# Shaping a nanobody against a goby Pim-2-like kinase

The target was the serine/threonine-protein kinase pim-2-like from Gobiidae.

Target sequence, possibly a single domain: MIVKVSQGNCPAMISLLDCYELPEEVILVMEWPVPSMDLYDYKEFNGGVLEEAEAKVILRQMVEASSQMHNSGVFHRDLKLKNILVETDHSYPKVRVIDFGCGCLVKEGPYNYYSGTIGKAPPEWHSSKGYSAEPTTVFHLGALLYSLLHQNSFNTLSYLWRNKGFSWRLSEKCRHFLKSCLAEDPDDRPSFEQLLRHPWLL

Starting nanobody, numbered sequentially rather than by an antibody scheme: QVQLVQSGGGLVQAGGSLRLSCAASVRSVRIIRTGWYRQAPGKQRELVADIIGPGMTIYADSGKGRFTISRDNAKNTVYLQMNRLKPEDTAVYYCHAKYRRGSVERAWGQGTQVTVSS

Backbone model:
């Protein structure tokens, strides 16, 4: 792996230090913040469930990062706890998105090949073999929030078929945020801008 | 284990300030996070503020901008400074700690009544 100093400028994303586009591969050189741990380990270290107020701090950053990534033409496709670092030397849990190995360019048309964690694939992948960038990322943000607030990991098919709902401890605003992001119909999911104005994040 | 002893609280007029204290009696275990919850009559206990690890802080919306959590490691004491108090801040305030002894466990303080008169 080639390491080169570059200009990092994406606030909630891990800084891309350099990129080498070769005929048969792409090499990404990325900043790695220390001290940090991935969000899966962070959740487990803290007893397996985060408080809603803490999850809100994390999710606000993730919605902002997702909006910025898509505005820059980047579709991550694999947002999950293990692909998010928490920097532990700040006054708040600061998060950074990592592992763009499943990512691609944002495009207008549907994607016909799922790259990412299959258990978190959006419902429209299963039903029609097609998905779009923003509604898929919004679904993954809902799955991420679900995973922070519950002991059990999120799985798309389990969620849809069993309809287990959400923890009774969650506020009405938080339940609405989750339900909106996890809507089975991608057209019913909010945009990033609507999420940033959602009452739960305010 | 971990024992938490609270002090502070009481009756204050709206707009006033109070400082709550919570002293931990034992350091033989690793404290992961410590902070404050509150419970108003007829409501569920809710987080107010936490200090996590070396110093990250989380504030619930209800007190954000008005409440400040701090820690004195030499005294094993956590503080909640509550400013511009409102009648809706009236509740029993509990300090808490999460700590690791094999599994993650939680300890609670005895509770301190805070009453804000209009």

All structures, and all judgments of whether a swap helped, hurt or preserved binding, were computed rather than measured.

## CDR1 and CDR2 side chains and their CDR3 neighbors

The first design, R33Y/V104L, was predicted to impair binding severely. In the starting nanobody, which served as the template, Arg33 of CDR1 hydrogen-bonded to target Asn46 and formed a salt bridge with target Glu54, while Val104 of CDR3 lay against target Gly47. Tyrosine cannot supply that positive charge, but the variant could not be placed reliably, and neither swap could be blamed alone.

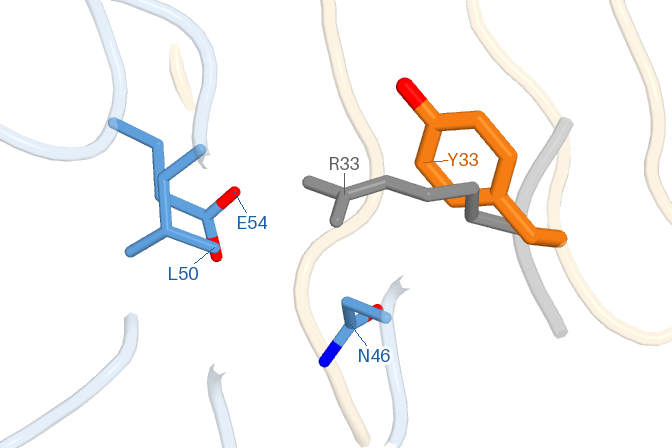
R33Y laid onto the template's pose, with the old side chain in gray, the new one in orange and target Asn46, Leu50 and Glu54 in blue. The close-ups each come from a single predicted structure, whose polar contacts are dashed; a bond that most other predictions lack is treated as absent in the text.

M56F, in CDR2, also came out far behind in the prediction. The binder's Met56 had nestled among target Tyr42, Thr88, Ser91, Tyr92 and Pro93. No dependable complex emerged with phenylalanine, suggesting that a rigid ring fitted poorly where a flexible chain could bend.

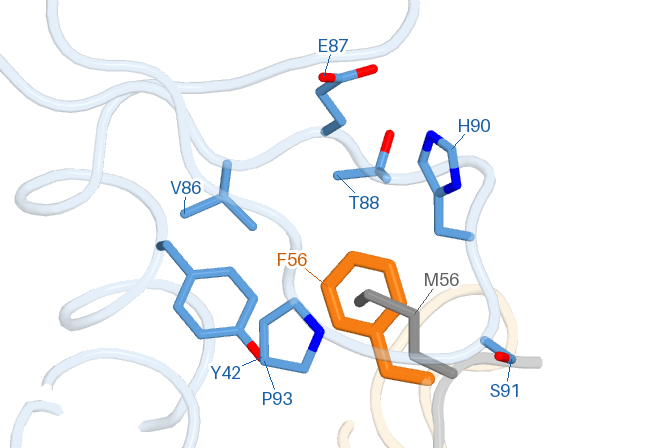
M56F amid target Tyr42, Thr88, Ser91 and Pro93.

With R33H/R100I, the modelled interaction got much weaker. Histidine is shorter than the binder's Arg33 and mostly neutral, while an isoleucine side chain cannot make the hydrogen bond that Arg100 of CDR3 gave to the backbone of target Phe45. Either loss could have mattered, and the variant's position remained uncertain.

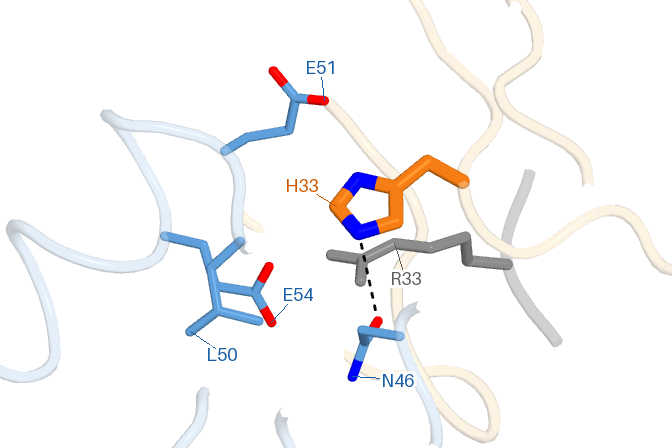
R33H near target Asn46, Glu51 and Glu54.

V29A/G55K was predicted to improve binding greatly and became the template. Binder position 29 made no lasting contact before or after. In CDR2, Gly55 had only grazed target Ser91, whereas Lys55 lay against target Asp89 and His90 and formed a salt bridge with the aspartate. Lysine was thus the likelier contributor, although the swaps came together. The gain came despite lost contacts from binder Met56, Thr57 and Arg106 to target Tyr42, Ser91 and Glu51, respectively.

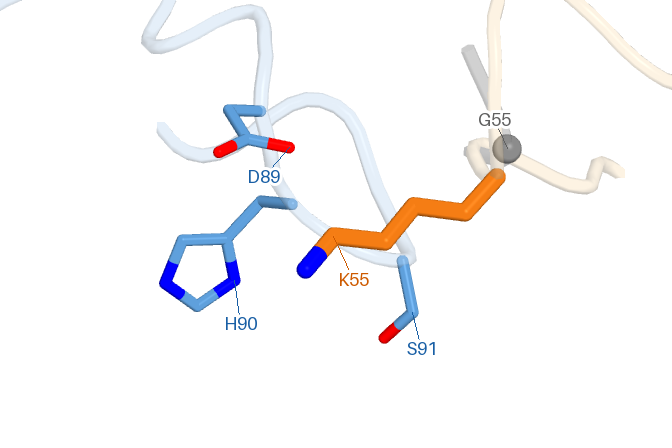
G55K beside target Asp89, His90 and Ser91.

On this new template, R100T was computed to be highly unfavorable. The binder's long arginine had hydrogen-bonded to the backbone of target Phe45, and threonine, presumably too short, made no persistent contact. A restored hydrogen bond from binder Thr57 to the backbone of target Ser91 did not compensate.

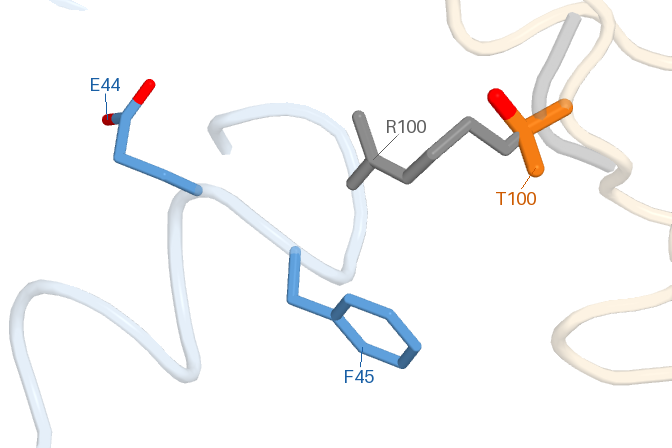
R100T near target Glu44 and Phe45.

Predicted binding was far weaker for R33T/K55R, which yielded no trustworthy arrangement. Arginine preserved the binder's positive charge at position 55, but threonine lacked the charge and reach with which Arg33 had met target Glu54. That loss was a plausible but unproven cause.

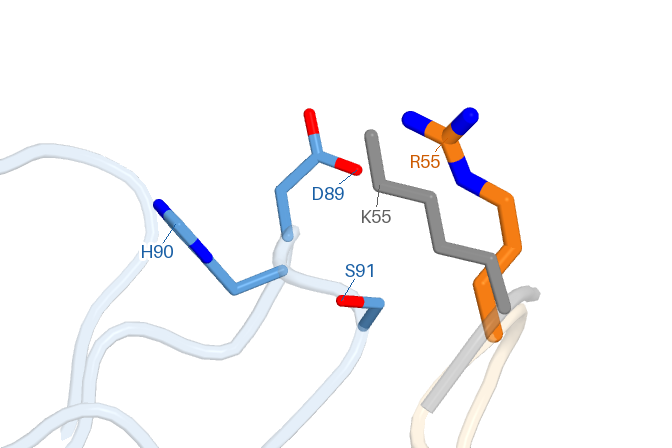
K55R laid onto the template's pose beside target Asp89, His90 and Ser91.

I32A came out behind in the prediction. Alanine at this CDR1 position still touched target Phe45, but binder Arg100 lost its hydrogen bond to that residue's backbone. The larger isoleucine probably covered the aromatic ring better and helped hold the neighboring contact in place.

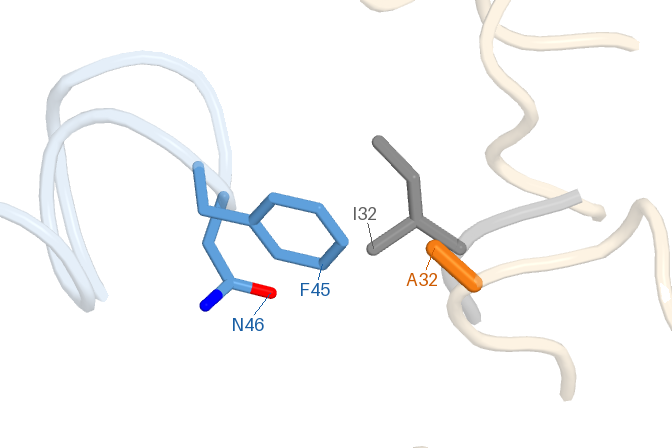
I32A beside target Phe45 and Asn46.

R33G/Y59E made the modelled interaction much weaker. Glycine removed the binder side chain that had engaged target Asn46 and Glu54, while glutamate put a negative charge where Tyr59 of CDR2 had merely brushed target Ala53. No reliable complex was obtained, and the two effects could not be separated.

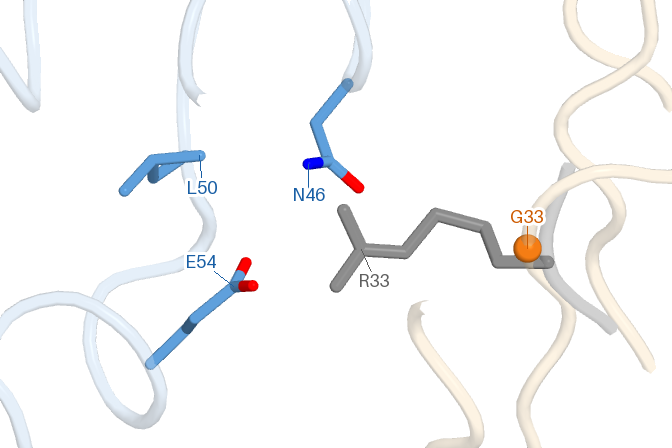
R33G near target Asn46, Leu50 and Glu54.

## CDR2 along the target loop from Thr88 to Pro93

K55R/M56L was computed to be strongly unfavorable. Binder Arg55 kept the salt bridge to target Asp89 and added a hydrogen bond to its backbone. Binder Leu56 still touched target Tyr92 and Pro93 and gained a backbone hydrogen bond with His90, but lost methionine's packing against Thr88 and Ser91. Branched leucine may have fitted poorly, or arginine may have been at fault; extra hydrogen bonds did not rescue the pair.

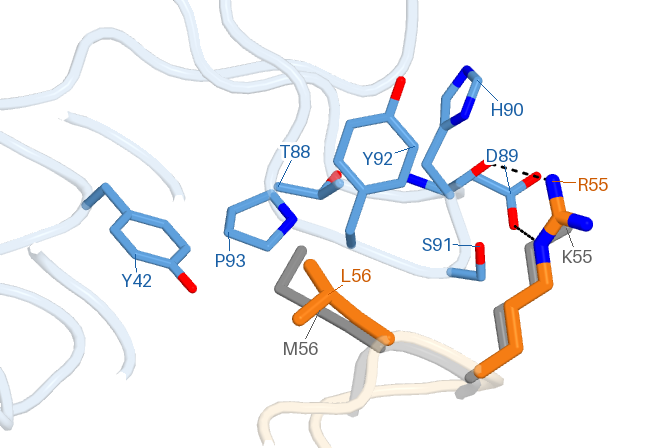
K55R/M56L with target Tyr42 and the loop from Thr88 to Pro93.

The design R33K/K55R fell far behind in the prediction, although both charges were conserved. Binder Arg55 again engaged target Asp89 and His90, while binder Lys33 kept the salt bridge to target Glu54 but lost the hydrogen bond to Asn46. Arginine's broad guanidinium group may be needed at position 33 to serve both partners, though K55R was never tested alone.

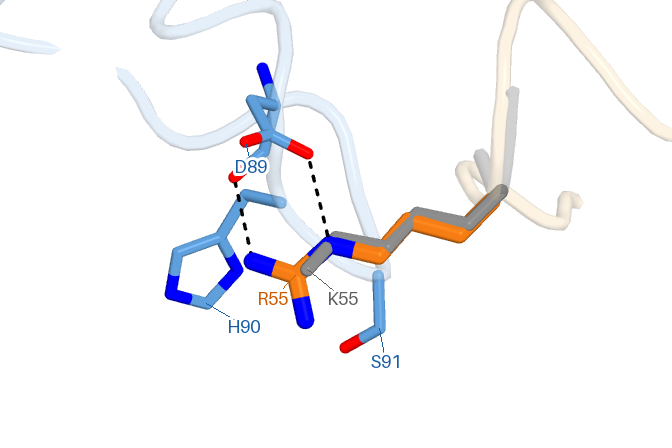
K55R facing target Asp89, His90 and Ser91.

K55A was predicted to impair binding sharply. Alanine only skimmed target His90 and Ser91, giving up lysine's packing and its salt bridge to target Asp89. This single swap supported the inference that binder Lys55 had driven the earlier gain.

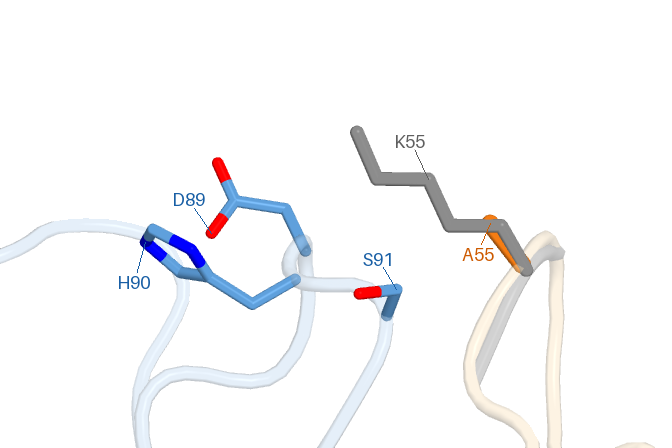
K55A beside target Asp89, His90 and Ser91.

K55V/E105Q left predicted binding about the same, and the template was kept. Binder Val55 rested against target Asp89 and His90 without a salt bridge, and binder position 105 made no steady contact in either form. Set beside the alanine result, this suggested that packing at position 55 could matter more than charge, unless E105Q had offset a loss.

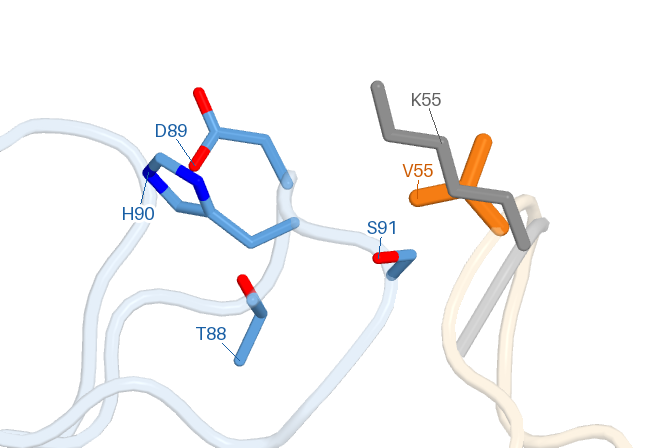
K55V along the target loop from Thr88 to Ser91.

With T57G/R106K, predicted binding was weaker. Binder position 57 kept its backbone hydrogen bond with target Ser91, while position 106 in CDR3 lost a marginal contact with target Glu51. These small changes explained little, though glycine's flexibility may have loosened CDR2.

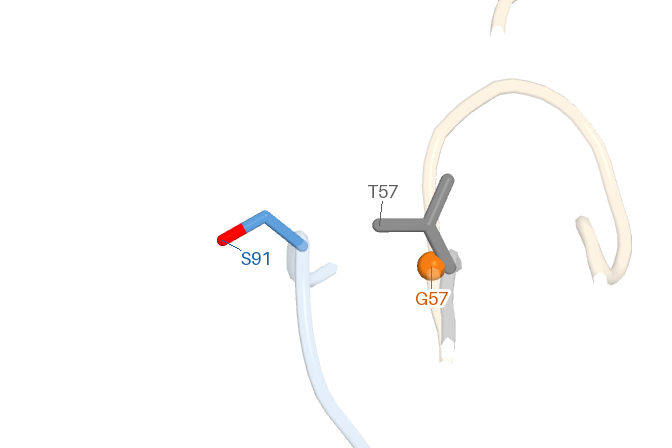
T57G next to target Ser91.

T57Y/I58L was computed to be very unfavorable. The backbone bond from binder position 57 to target Ser91 survived, and binder Leu58 still met target Ala53 and Glu54, but no longer Pro93. Packing from binder Gln44, Leu47 and Lys55 to target Trp168, Glu51 and Asp89, respectively, disappeared as other contacts formed. One or both swaps may therefore have shifted the whole nanobody.

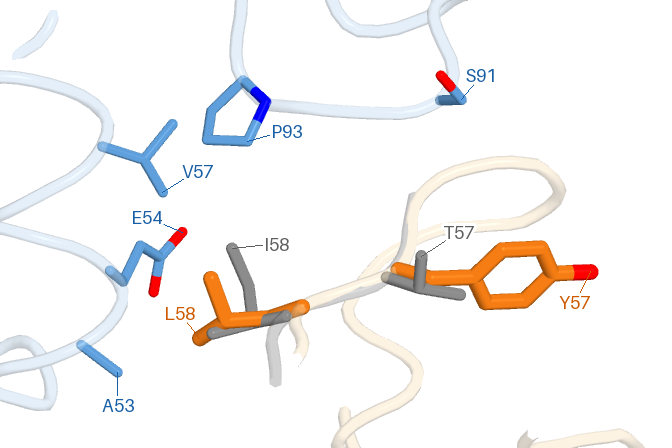
T57Y/I58L with target Ala53, Glu54, Val57, Ser91 and Pro93.

## The target surface around Tyr42 and Phe45, and the adjoining loop

I52F came out ahead in the prediction and was carried into the template. Ile52 of CDR2 had scarcely reached target Tyr42, Asn46 and Glu54, whereas phenylalanine packed against target Tyr42, Phe45, Asn46 and Thr88. Its ring apparently filled spare room beside the target's aromatic residues. Binder Arg33 also gained a hydrogen bond to target Tyr42, and binder Lys64 no longer sat close to the like-charged target Arg60.

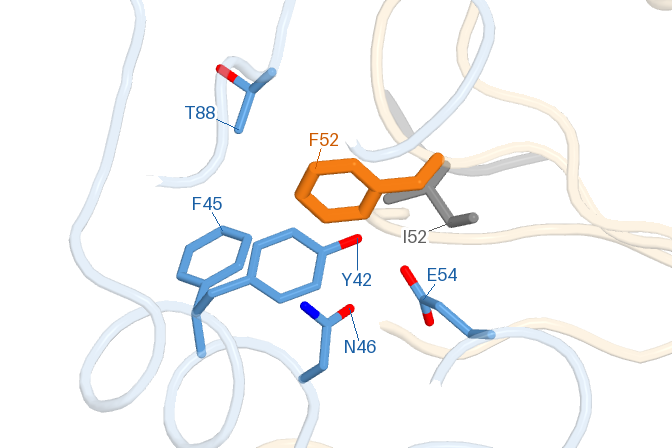
I52F among target Tyr42, Phe45, Asn46 and Thr88.

Against that template, K55M/T57I weakened the modelled interaction. Binder Met55 preserved the packing against target Asp89 and His90 but not the salt bridge, and binder Ile57 retained the backbone bond to target Ser91. Because valine had seemed tolerable at position 55, the missing charge was an incomplete explanation; methionine's shape or the loss of threonine may have contributed.

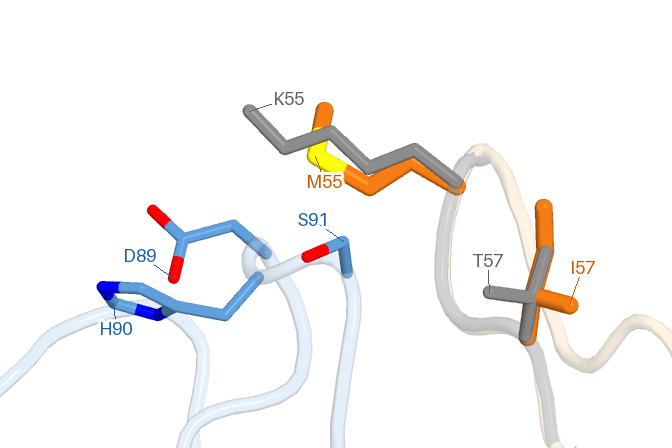
K55M/T57I beside target Asp89, His90 and Ser91.

F52W was predicted to impair binding. The binder's tryptophan still lay against target Tyr42, Phe45 and Thr88, reached Met37, and traded packing against Asn46 for a hydrogen bond. The contacts did not explain the decline, although the larger ring may have been harder to accommodate.

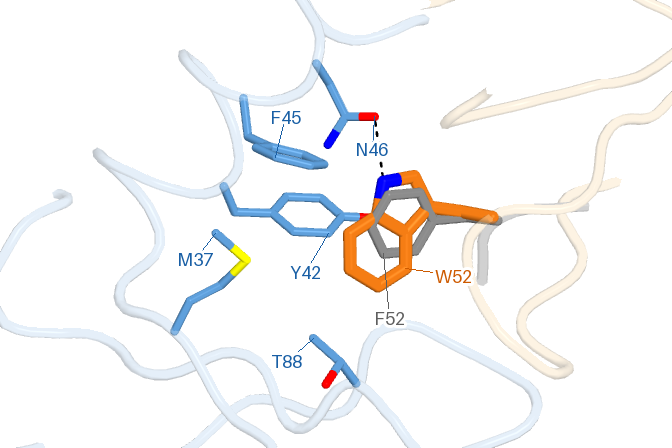
F52W among target Met37, Tyr42, Phe45, Asn46 and Thr88.

V104Q was computed to be unfavorable. Binder Val104 had rested against target Asn46 and Gly47, and glutamine exchanged that fit for a hydrogen bond to the backbone of target Phe45. The bond perhaps failed to repay the lost packing and the cost of stripping water from an amide.

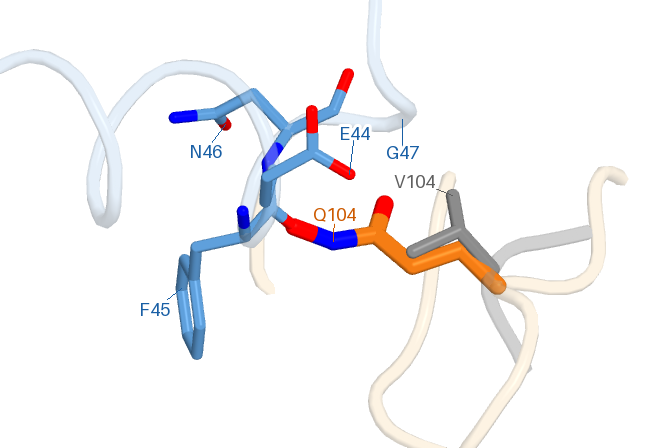
V104Q near target Phe45, Asn46 and Gly47.

## The interface as a whole

The best design carried V29A/I52F/G55K. Its predicted binding was far stronger than that of the starting nanobody, and its interface was modelled with moderate confidence.

Final sequence: QVQLVQSGGGLVQAGGSLRLSCAASVRSARIIRTGWYRQAPGKQRELVADIFGPKMTIYADSGKGRFTISRDNAKNTVYLQMNRLKPEDTAVYYCHAKYRRGSVERAWGQGTQVTVSS

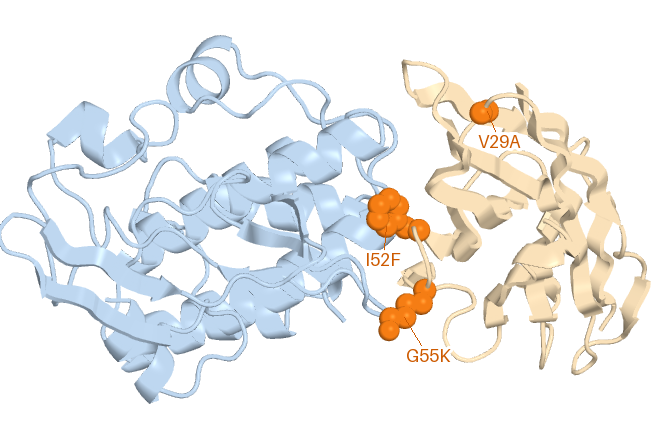
The final complex, with the target in pale blue, the binder in pale orange and the V29A/I52F/G55K side chains as orange spheres.

The predictions favored a binder whose CDR2 fitted closely against the target: phenylalanine at position 52 beside target Tyr42 and Phe45, flexible methionine at 56 along the target loop, and isoleucine at 58 reaching target Pro93. Binder position 55 needed enough side chain to meet target Asp89 and His90, which lysine and possibly valine supplied, while binder Thr57 paired its backbone with target Ser91.

Outside CDR2, they favored arginine at binder position 33 for target Tyr42, Asn46 and Glu54, arginine at 100 for the backbone of target Phe45, and branched hydrophobic residues at 32 and 104. Framework contacts, such as binder Tyr37 with target Glu51 and binder Asp61 with target Lys56, were present but never varied.

The computed results argued against shrinking binder Ile32 or Arg100, alanine or glycine at 55, tryptophan at 52, phenylalanine at 56 and glutamine at 104. Every design that replaced binder Arg33, Thr57 or Ile58 also fell behind, though always with a second swap. Across these designs, a new hydrogen bond was no assurance of stronger predicted binding when existing packing was lost.